Scientist: What is the target, and where does the binder sit on it?

Colleague: It is a DUF3140 domain-containing protein from Actinomycetes, possibly just one domain of it. The site combines helical surface with loops rich in acidic residues, and our 64-residue minibinder lays its first two helices against it. Every structure and outcome we discuss is computed, not measured.

Scientist: The target's sequence is MAESHVSDELWEEFHAVVNMTSRELADWMVVEASDGGTAVAPDSPELEVGEQVVQILGKRRTDLTPDDIDTMRHVVEQVRTVRGDEPEPEAYDDDVRRMLMSFGHDPLKPAEA

The starting binder is SKEREERRIFAKIYARVWKLYSKELSLKQNEKFFKIFLSRFKEGFLEELKNEKTTKKIFLEVKQ

Modelled complex:
């Protein structure tokens, strides 16, 4: 059985890496779907990861499901690994930036609260 | 600096491969694909990851 409660650590890490609002991310997912594919892949019944993140951002912490927690963990791991500690804007070509944005992270966004 | 350059190359290759395959994989399969890809990079096999045949093999393995 997947974890039924999100840890404080994962909660904080997720909200640190997801720096796009749910509105920004939802808008991005519409653009991405128009640009290269369907909103839902024919071979997979799952929502895109970015769409799952939008749903997670709209839930209370206590309403997160085990599947939501798995998604949050995946997002944190992917963003941390792909982004790393890279400060240079030129490292984020279209493919890298688009991938990160599909996880809710825009590497070119200012880091202000 | 070489470490930073290789990480940039890894990120670009992985993002391209993610674009090709991620929609055909479940969340768990995407996680497995990512971990295999990262493991190969950490083992020093970055040049092999540039090869489309190598990335397709990894995809087919996780799709199983």
């Amino acid at each position: 059985m997947a974890e039924s409660h999100v840890s404080d650590e994962l909660w904080e890490e997720f909200h640190a890496v997801v720096n796009m609002t749910s509105r920004e991310l939802a808008d991005w997912m519409v653009v991405e779907a128009s640009d290269g594919g369907t909103a839902v892949a024919p071979d997979s019944p799952e929502l895109e990861v970015g769409e799952q993140v939008v749903q997670i951002l709209g839930k209370r912490r206590t309403d997160l499901t085990p599947d939501d927690i798995d998604t949050m963990r995946h997002v944190v791991e992917q963003v941390r690994t792909v982004r790393g500690d890279e400060p240079e804007p030129e490292a984020y070509d279209d493919d890298v930036r688009r991938m990160l944005m599909s996880f809710g992270h825009d590497p070119l966004k200012p880091a202000e609260a | 600096s070489k470490e930073r350059e290789e990480r940039r190359i890894f990120a670009k290759i992985y993002a391209r491969v993610w674009k090709l395959y991620s929609k055909e994989l479940s969340l768990k399969q995407n996680e497995k694909f990512f971990k295999i890809f990262l493991s190969r990079f950490k083992e020093g096999f970055l040049e092999e990851l540039k090869n489309e045949k190598t990335t397709k093999k990894i995809f087919l393995e996780v799709k199983q």

Could Leu27Ser, in the binder's second helix, weaken the interaction?

Colleague: Unlikely; predicted binding stays similar. Leucine rests against the target's Thr71 and His74, while its backbone hydrogen-bonds to Glu46. Serine gives up that packing but hydrogen-bonds to Glu46 and Gln52, perhaps an even trade. The starting design remains the current lead.

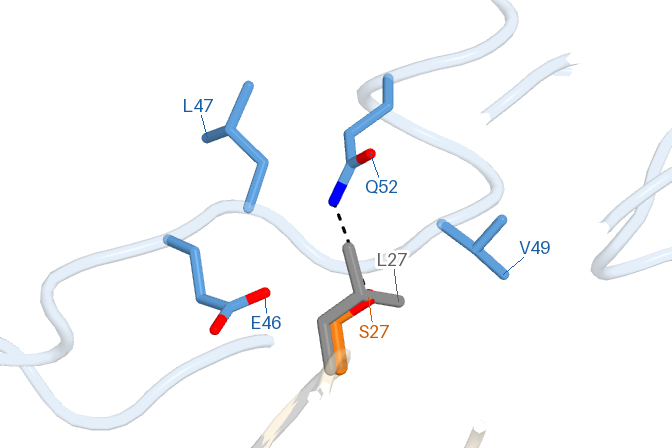
Leu27Ser near the target's Glu46 and Gln52, with the old binder overlaid on the new pose, the old side chain gray, the new one orange and target residues blue. Dashes in these pictures mark polar contacts in a single prediction; the text counts only contacts that most of the models share.

Scientist: Would the Ala11Met mutant, in the first helix, bind better or worse than the current lead?

Colleague: Neither; it is predicted to be about the same. Alanine only grazes the target's Val82 and Val96. Methionine packs against both and reaches Arg83, Glu86, Ala91 and Tyr92. However, the binder's Lys12 and Ala15 lose contacts, which may cancel the gain.

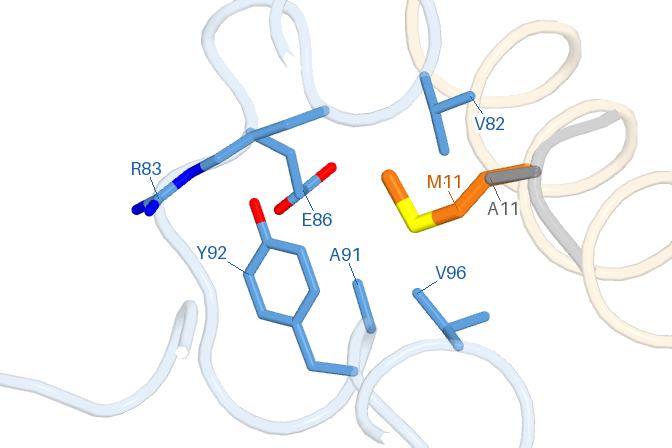
Ala11Met among the target's Val82, Arg83, Glu86, Ala91, Tyr92 and Val96.

Scientist: If we make Phe10Arg, just next door, do we lose affinity?

Colleague: Yes, predicted affinity falls. Phenylalanine just brushes the target's Thr81, and arginine finds no lasting partner. The binder's Trp18 also slips off the target's Ser102, and its Phe34 off Glu77. The ring may help support the binder's helices, though its own target contact explains little.

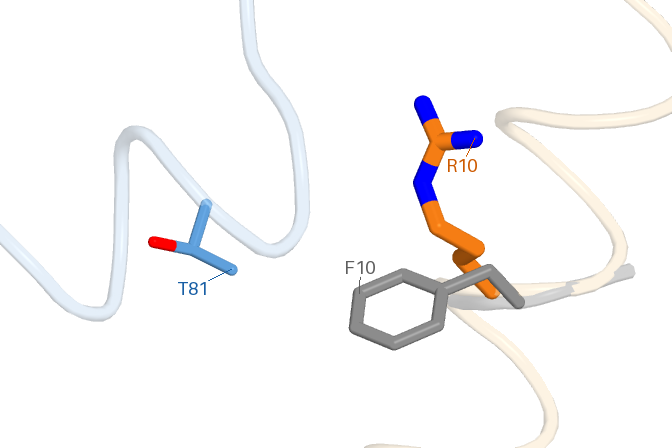
Phe10Arg beside the target's Thr81.

Scientist: Is Asn30Gly, in the second helix, an upgrade for binding?

Colleague: No, it is modelled as a sideways move. Both residues make only glancing contact with the target's His74 and Gln78, so the side chain seems dispensable. Glycine often loosens a helix, but no cost shows here.

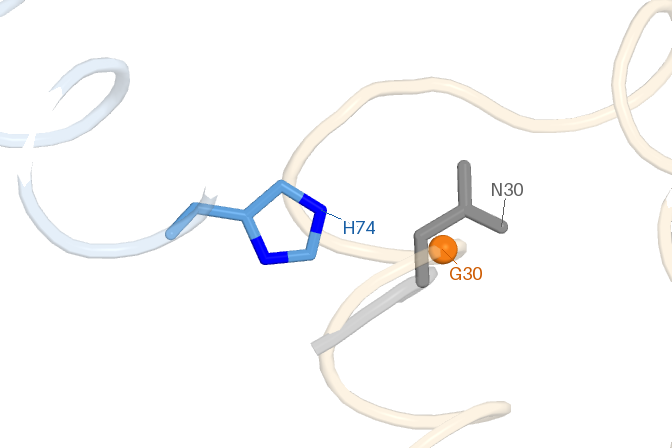
Asn30Gly near the target's His74.

Scientist: Could Lys28His, in the same helix, weaken the interaction?

Colleague: Unlikely; we expect it to stay similar. Lysine hardly reaches the target's Asp70, and histidine holds no contact, so there is probably little to lose. The salt bridge from the binder's Lys19 to the target's Asp95 also disappears without apparent cost.

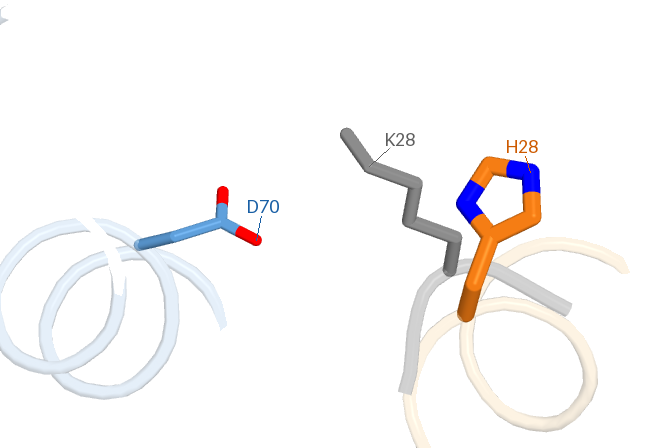
Lys28His near the target's Asp70.

Scientist: Would Arg16Gln, in the first helix, bind better or worse?

Colleague: About the same, by prediction. Arginine and glutamine both only skim the target's Asp95. The positive charge forms no salt bridge there, which may be why it is not missed.

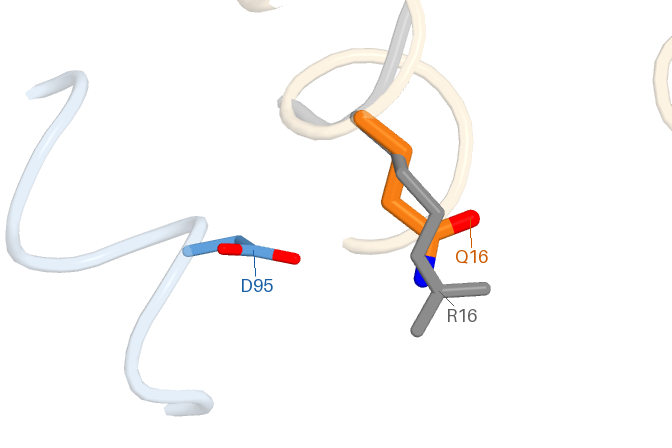
Arg16Gln near the target's Asp95.

Scientist: If we make Leu27Phe, do we lose affinity?

Colleague: No, predicted affinity is kept. The ring retains leucine's packing on the target's Thr71 and His74 and adds Val49, while the backbone bond to Glu46 survives. Serine, leucine and phenylalanine all contact Glu46, so that link may matter more than size.

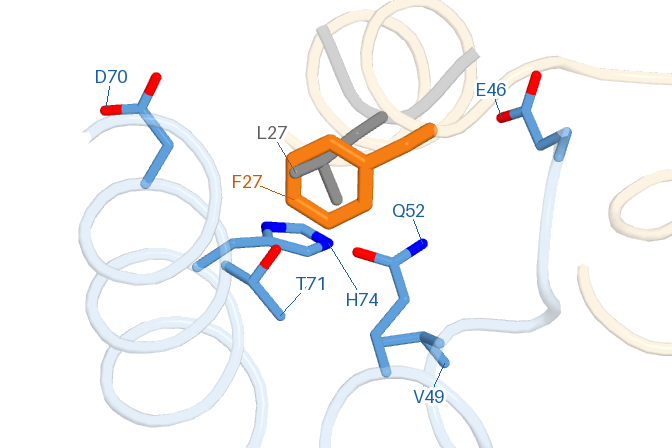
Leu27Phe with the target's Glu46, Val49, Thr71 and His74.

Scientist: Is Trp18Tyr, in the first helix, an upgrade?

Colleague: No, it is a sideways move in the predictions. Tryptophan covers the target's Met99, Ser102 and Phe103. Tyrosine lets go of Ser102 but keeps the two hydrophobic partners, suggesting that either aromatic ring covers this patch well enough.

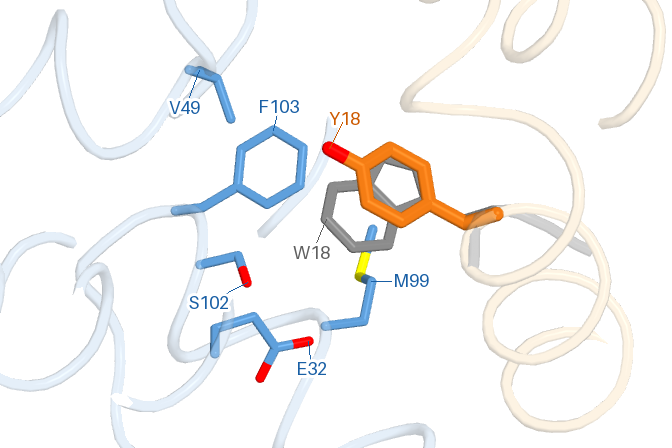
Trp18Tyr against the target's Met99, Ser102 and Phe103.

Scientist: Could Ala15Ile, a turn earlier in that helix, weaken the interaction?

Colleague: Yes, it is predicted to weaken it greatly. Alanine nestles against the target's Asp95, Val96 and Met99. Isoleucine touches these and Val82 too, but the binder shifts position, and its Lys12, Tyr14 and Trp18 all lose contacts. The space probably cannot take much more than a methyl group.

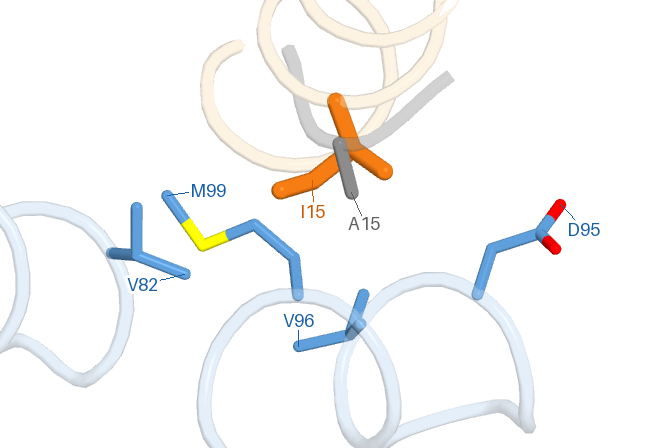
Ala15Ile with the target's Val82, Asp95, Val96 and Met99.

Scientist: Would Ser26Thr, in the loop between those helices, bind better or worse?

Colleague: Neither; computed binding is about level. Both residues lightly touch the target's Glu46. Threonine keeps a small side chain with a hydroxyl, so it probably leaves the loop undisturbed.

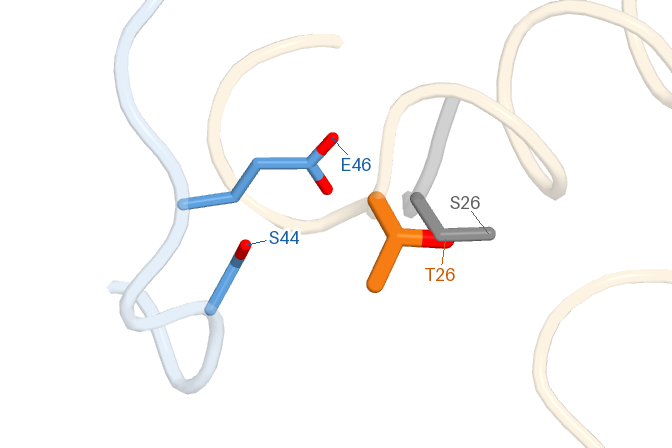
Ser26Thr near the target's Ser44 and Glu46.

Scientist: If we make Leu38Lys, farther along the second helix, do we lose affinity?

Colleague: No, we are predicted to gain it. Leucine packs against the target's Thr81. Lysine keeps that contact and adds a salt bridge to Glu77, while the binder's Ala11 and Tyr14 gain packing and its Phe34 loses some. A polar tip may suit this polar surface better than leucine does. This mutant becomes the current lead.

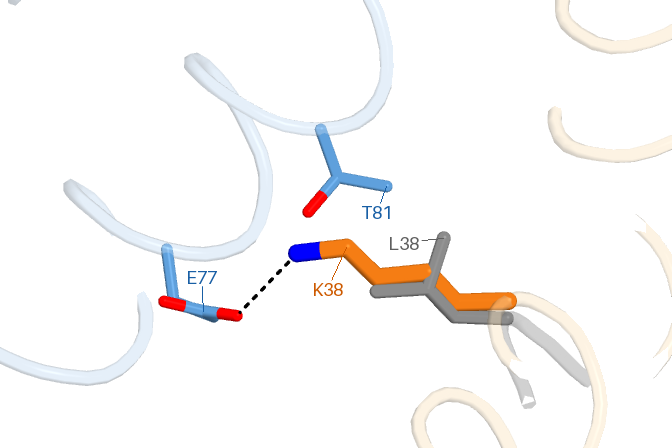
Leu38Lys with the target's Glu77 and Thr81.

Scientist: Is Phe34Tyr, a turn earlier, an upgrade over that new lead?

Colleague: No, it is a predicted downgrade. In the current lead, phenylalanine only grazes the target's Gln78. Tyrosine packs against Glu77, Gln78 and Thr81 and hydrogen-bonds to Glu77 and Thr81, which hardly explains a loss. Elsewhere the binder's Tyr14 leaves Thr81, so the hydroxyl may be displacing a useful contact.

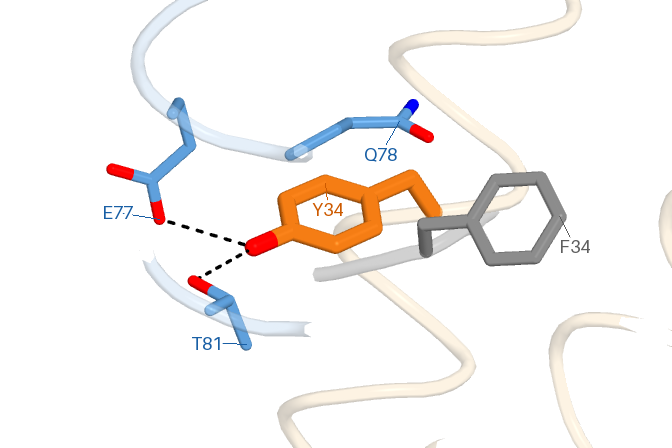
Phe34Tyr with the target's Glu77, Gln78 and Thr81.

Scientist: Could Ala15Leu weaken the interaction?

Colleague: Yes, and sharply, according to the prediction. Leucine meets the same target residues as alanine: Asp95, Val96 and Met99. But the binder's Trp18 loses the target's Ser102, and its Lys23 loses Glu48. As with isoleucine, extra bulk seems to unsettle the rest of the helix.

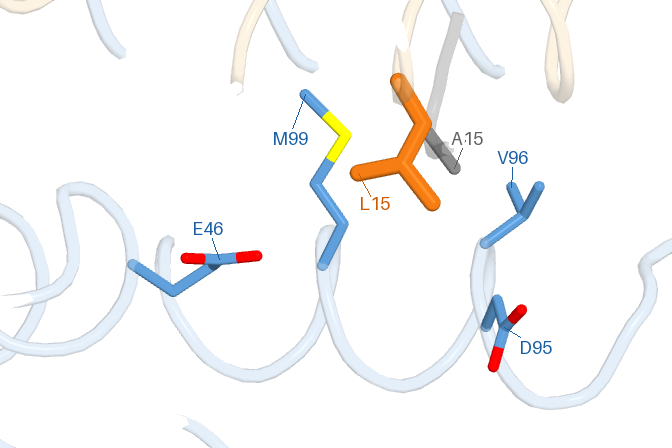
Ala15Leu against the target's Asp95, Val96 and Met99.

Scientist: Would the neighboring Tyr14Glu bind better or worse than the current lead?

Colleague: Far worse, by prediction. Tyrosine hydrogen-bonds to the target's Gln78 and packs against Gln78, Thr81, Val82 and Met99. Glutamate keeps only Val82 and Met99. It likely pays both for losing the broad ring and for putting a charge against hydrophobic side chains.

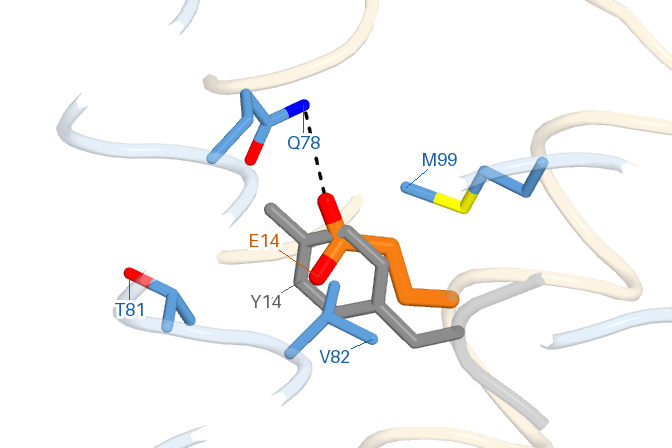
Tyr14Glu with the target's Gln78, Thr81, Val82 and Met99.

Scientist: If we make Ser26Lys, back in the loop, do we lose affinity?

Colleague: Yes, predicted affinity falls steeply. Serine lightly touches the target's Glu46, but lysine settles on no partner despite the nearby acids. The binder's Lys23, Leu27 and Lys38 all lose packing. Since threonine is tolerated, the loop may need a small hydroxyl residue to shape the start of the second helix.

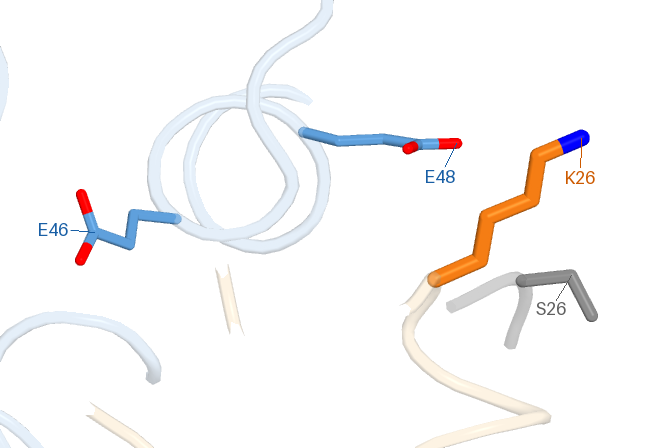
Ser26Lys near the target's Glu46 and Glu48.

Scientist: Is Lys23Ser, toward the end of the first helix, an upgrade?

Colleague: No, it is expected to be a sideways move. Lysine lies against the target's Thr38 and Glu48, whereas serine only brushes Ala41, Ser44 and Glu48. The binder's Lys19 regains its salt bridge to the target's Asp95, which may compensate, or the lysine at 23 may simply contribute little.

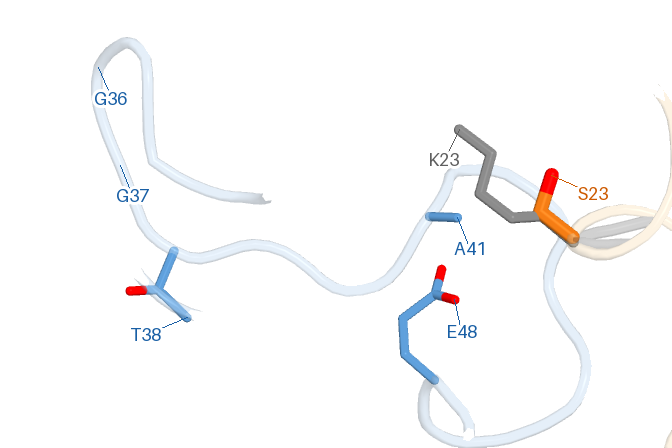
Lys23Ser near the target's Thr38, Ala41 and Glu48.

Scientist: Could Glu31Arg, in the second helix, weaken the interaction?

Colleague: Unlikely; it is predicted to strengthen it. Glutamate packs against the target's His74, and arginine reaches Asp70 as well. It forms no salt bridge itself, but swapping negative for positive probably suits this acidic surface. Elsewhere, the binder's Arg7 gains the target's Val82 and Gly84, while its Tyr14 lets go of Gln78. This mutant, still carrying Lys38, becomes the current lead.

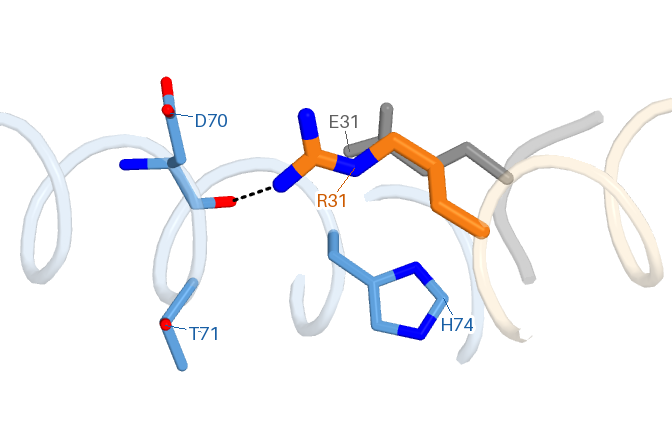
Glu31Arg with the target's Asp70 and His74.

Scientist: Would Lys38Glu bind better or worse than this lead?

Colleague: Neither; the prediction is about the same. The salt bridge to the target's Glu77 gives way to like charges close together, but glutamate hydrogen-bonds to Thr81, and the binder's Phe41 also packs there. So lysine's earlier gain may owe more to polarity than to positive charge. Lys38 stays.

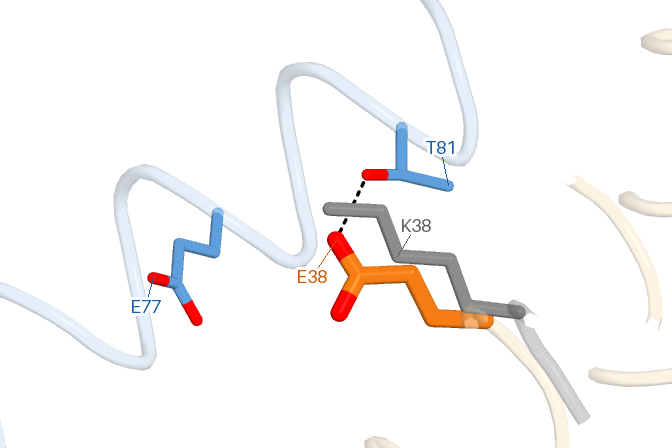
Lys38Glu with the target's Glu77 and Thr81.

Scientist: If we make Ala15Val, do we lose affinity?

Colleague: Yes, predicted affinity drops a long way. Valine keeps alanine's contacts with the target's Asp95, Val96 and Met99, yet the binder's Trp18 comes off Ser102, as it does with isoleucine and leucine. Even this modest enlargement appears to be too much for the space.

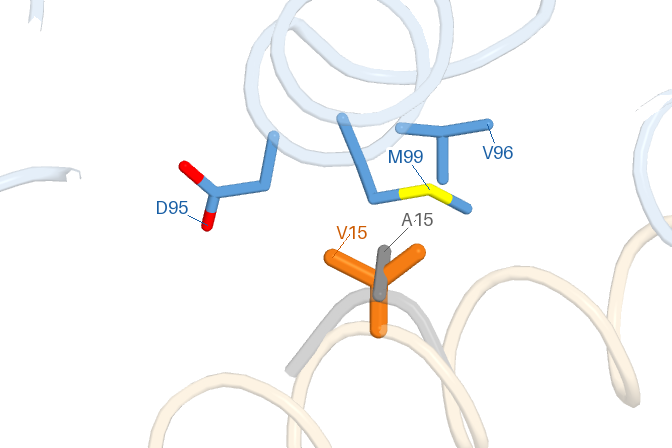
Ala15Val against the target's Asp95, Val96 and Met99.

Scientist: Which design comes out best overall?

Colleague: The one carrying Leu38Lys and Glu31Arg. It is predicted to bind far better than the start, and its modelled interface is confident. Its sequence is SKEREERRIFAKIYARVWKLYSKELSLKQNRKFFKIFKSRFKEGFLEELKNEKTTKKIFLEVKQ

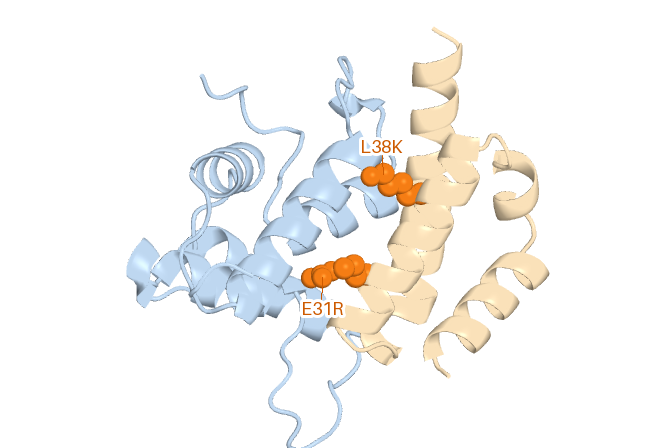
The final complex, with the target pale blue, the binder pale orange and side chains that differ from the start as orange spheres.

Scientist: What does this target want from a binder, then?

Colleague: The predictions favor a close fit over the target's Val96, Met99 and Phe103. On the binder, that means alanine at 15, flanked by Tyr14 and an aromatic ring at 18, either tryptophan or tyrosine. Along the second helix, they favor arginine at 31 facing the target's Asp70 and His74, phenylalanine at 34, and a polar residue, lysine or glutamate, at 38 beside the target's Glu77 and Thr81. The loop prefers serine or threonine at 26.

Around that core, the binder's Arg4, Arg8, Lys19, Lys23 and Lys35 pair with the target's Asp85, Glu86, Asp95, Glu48 and Glu77, respectively, though not every salt bridge seems necessary. Positions 11, 16, 23, 27, 28 and 30 tolerate the changes tried. The predictions count most strongly against bulk at 15, glutamate at 14 and lysine at 26, and also against arginine at 10 and tyrosine at 34. Extra contacts alone do not guarantee better predicted binding, especially when they cost the neighbors their fit.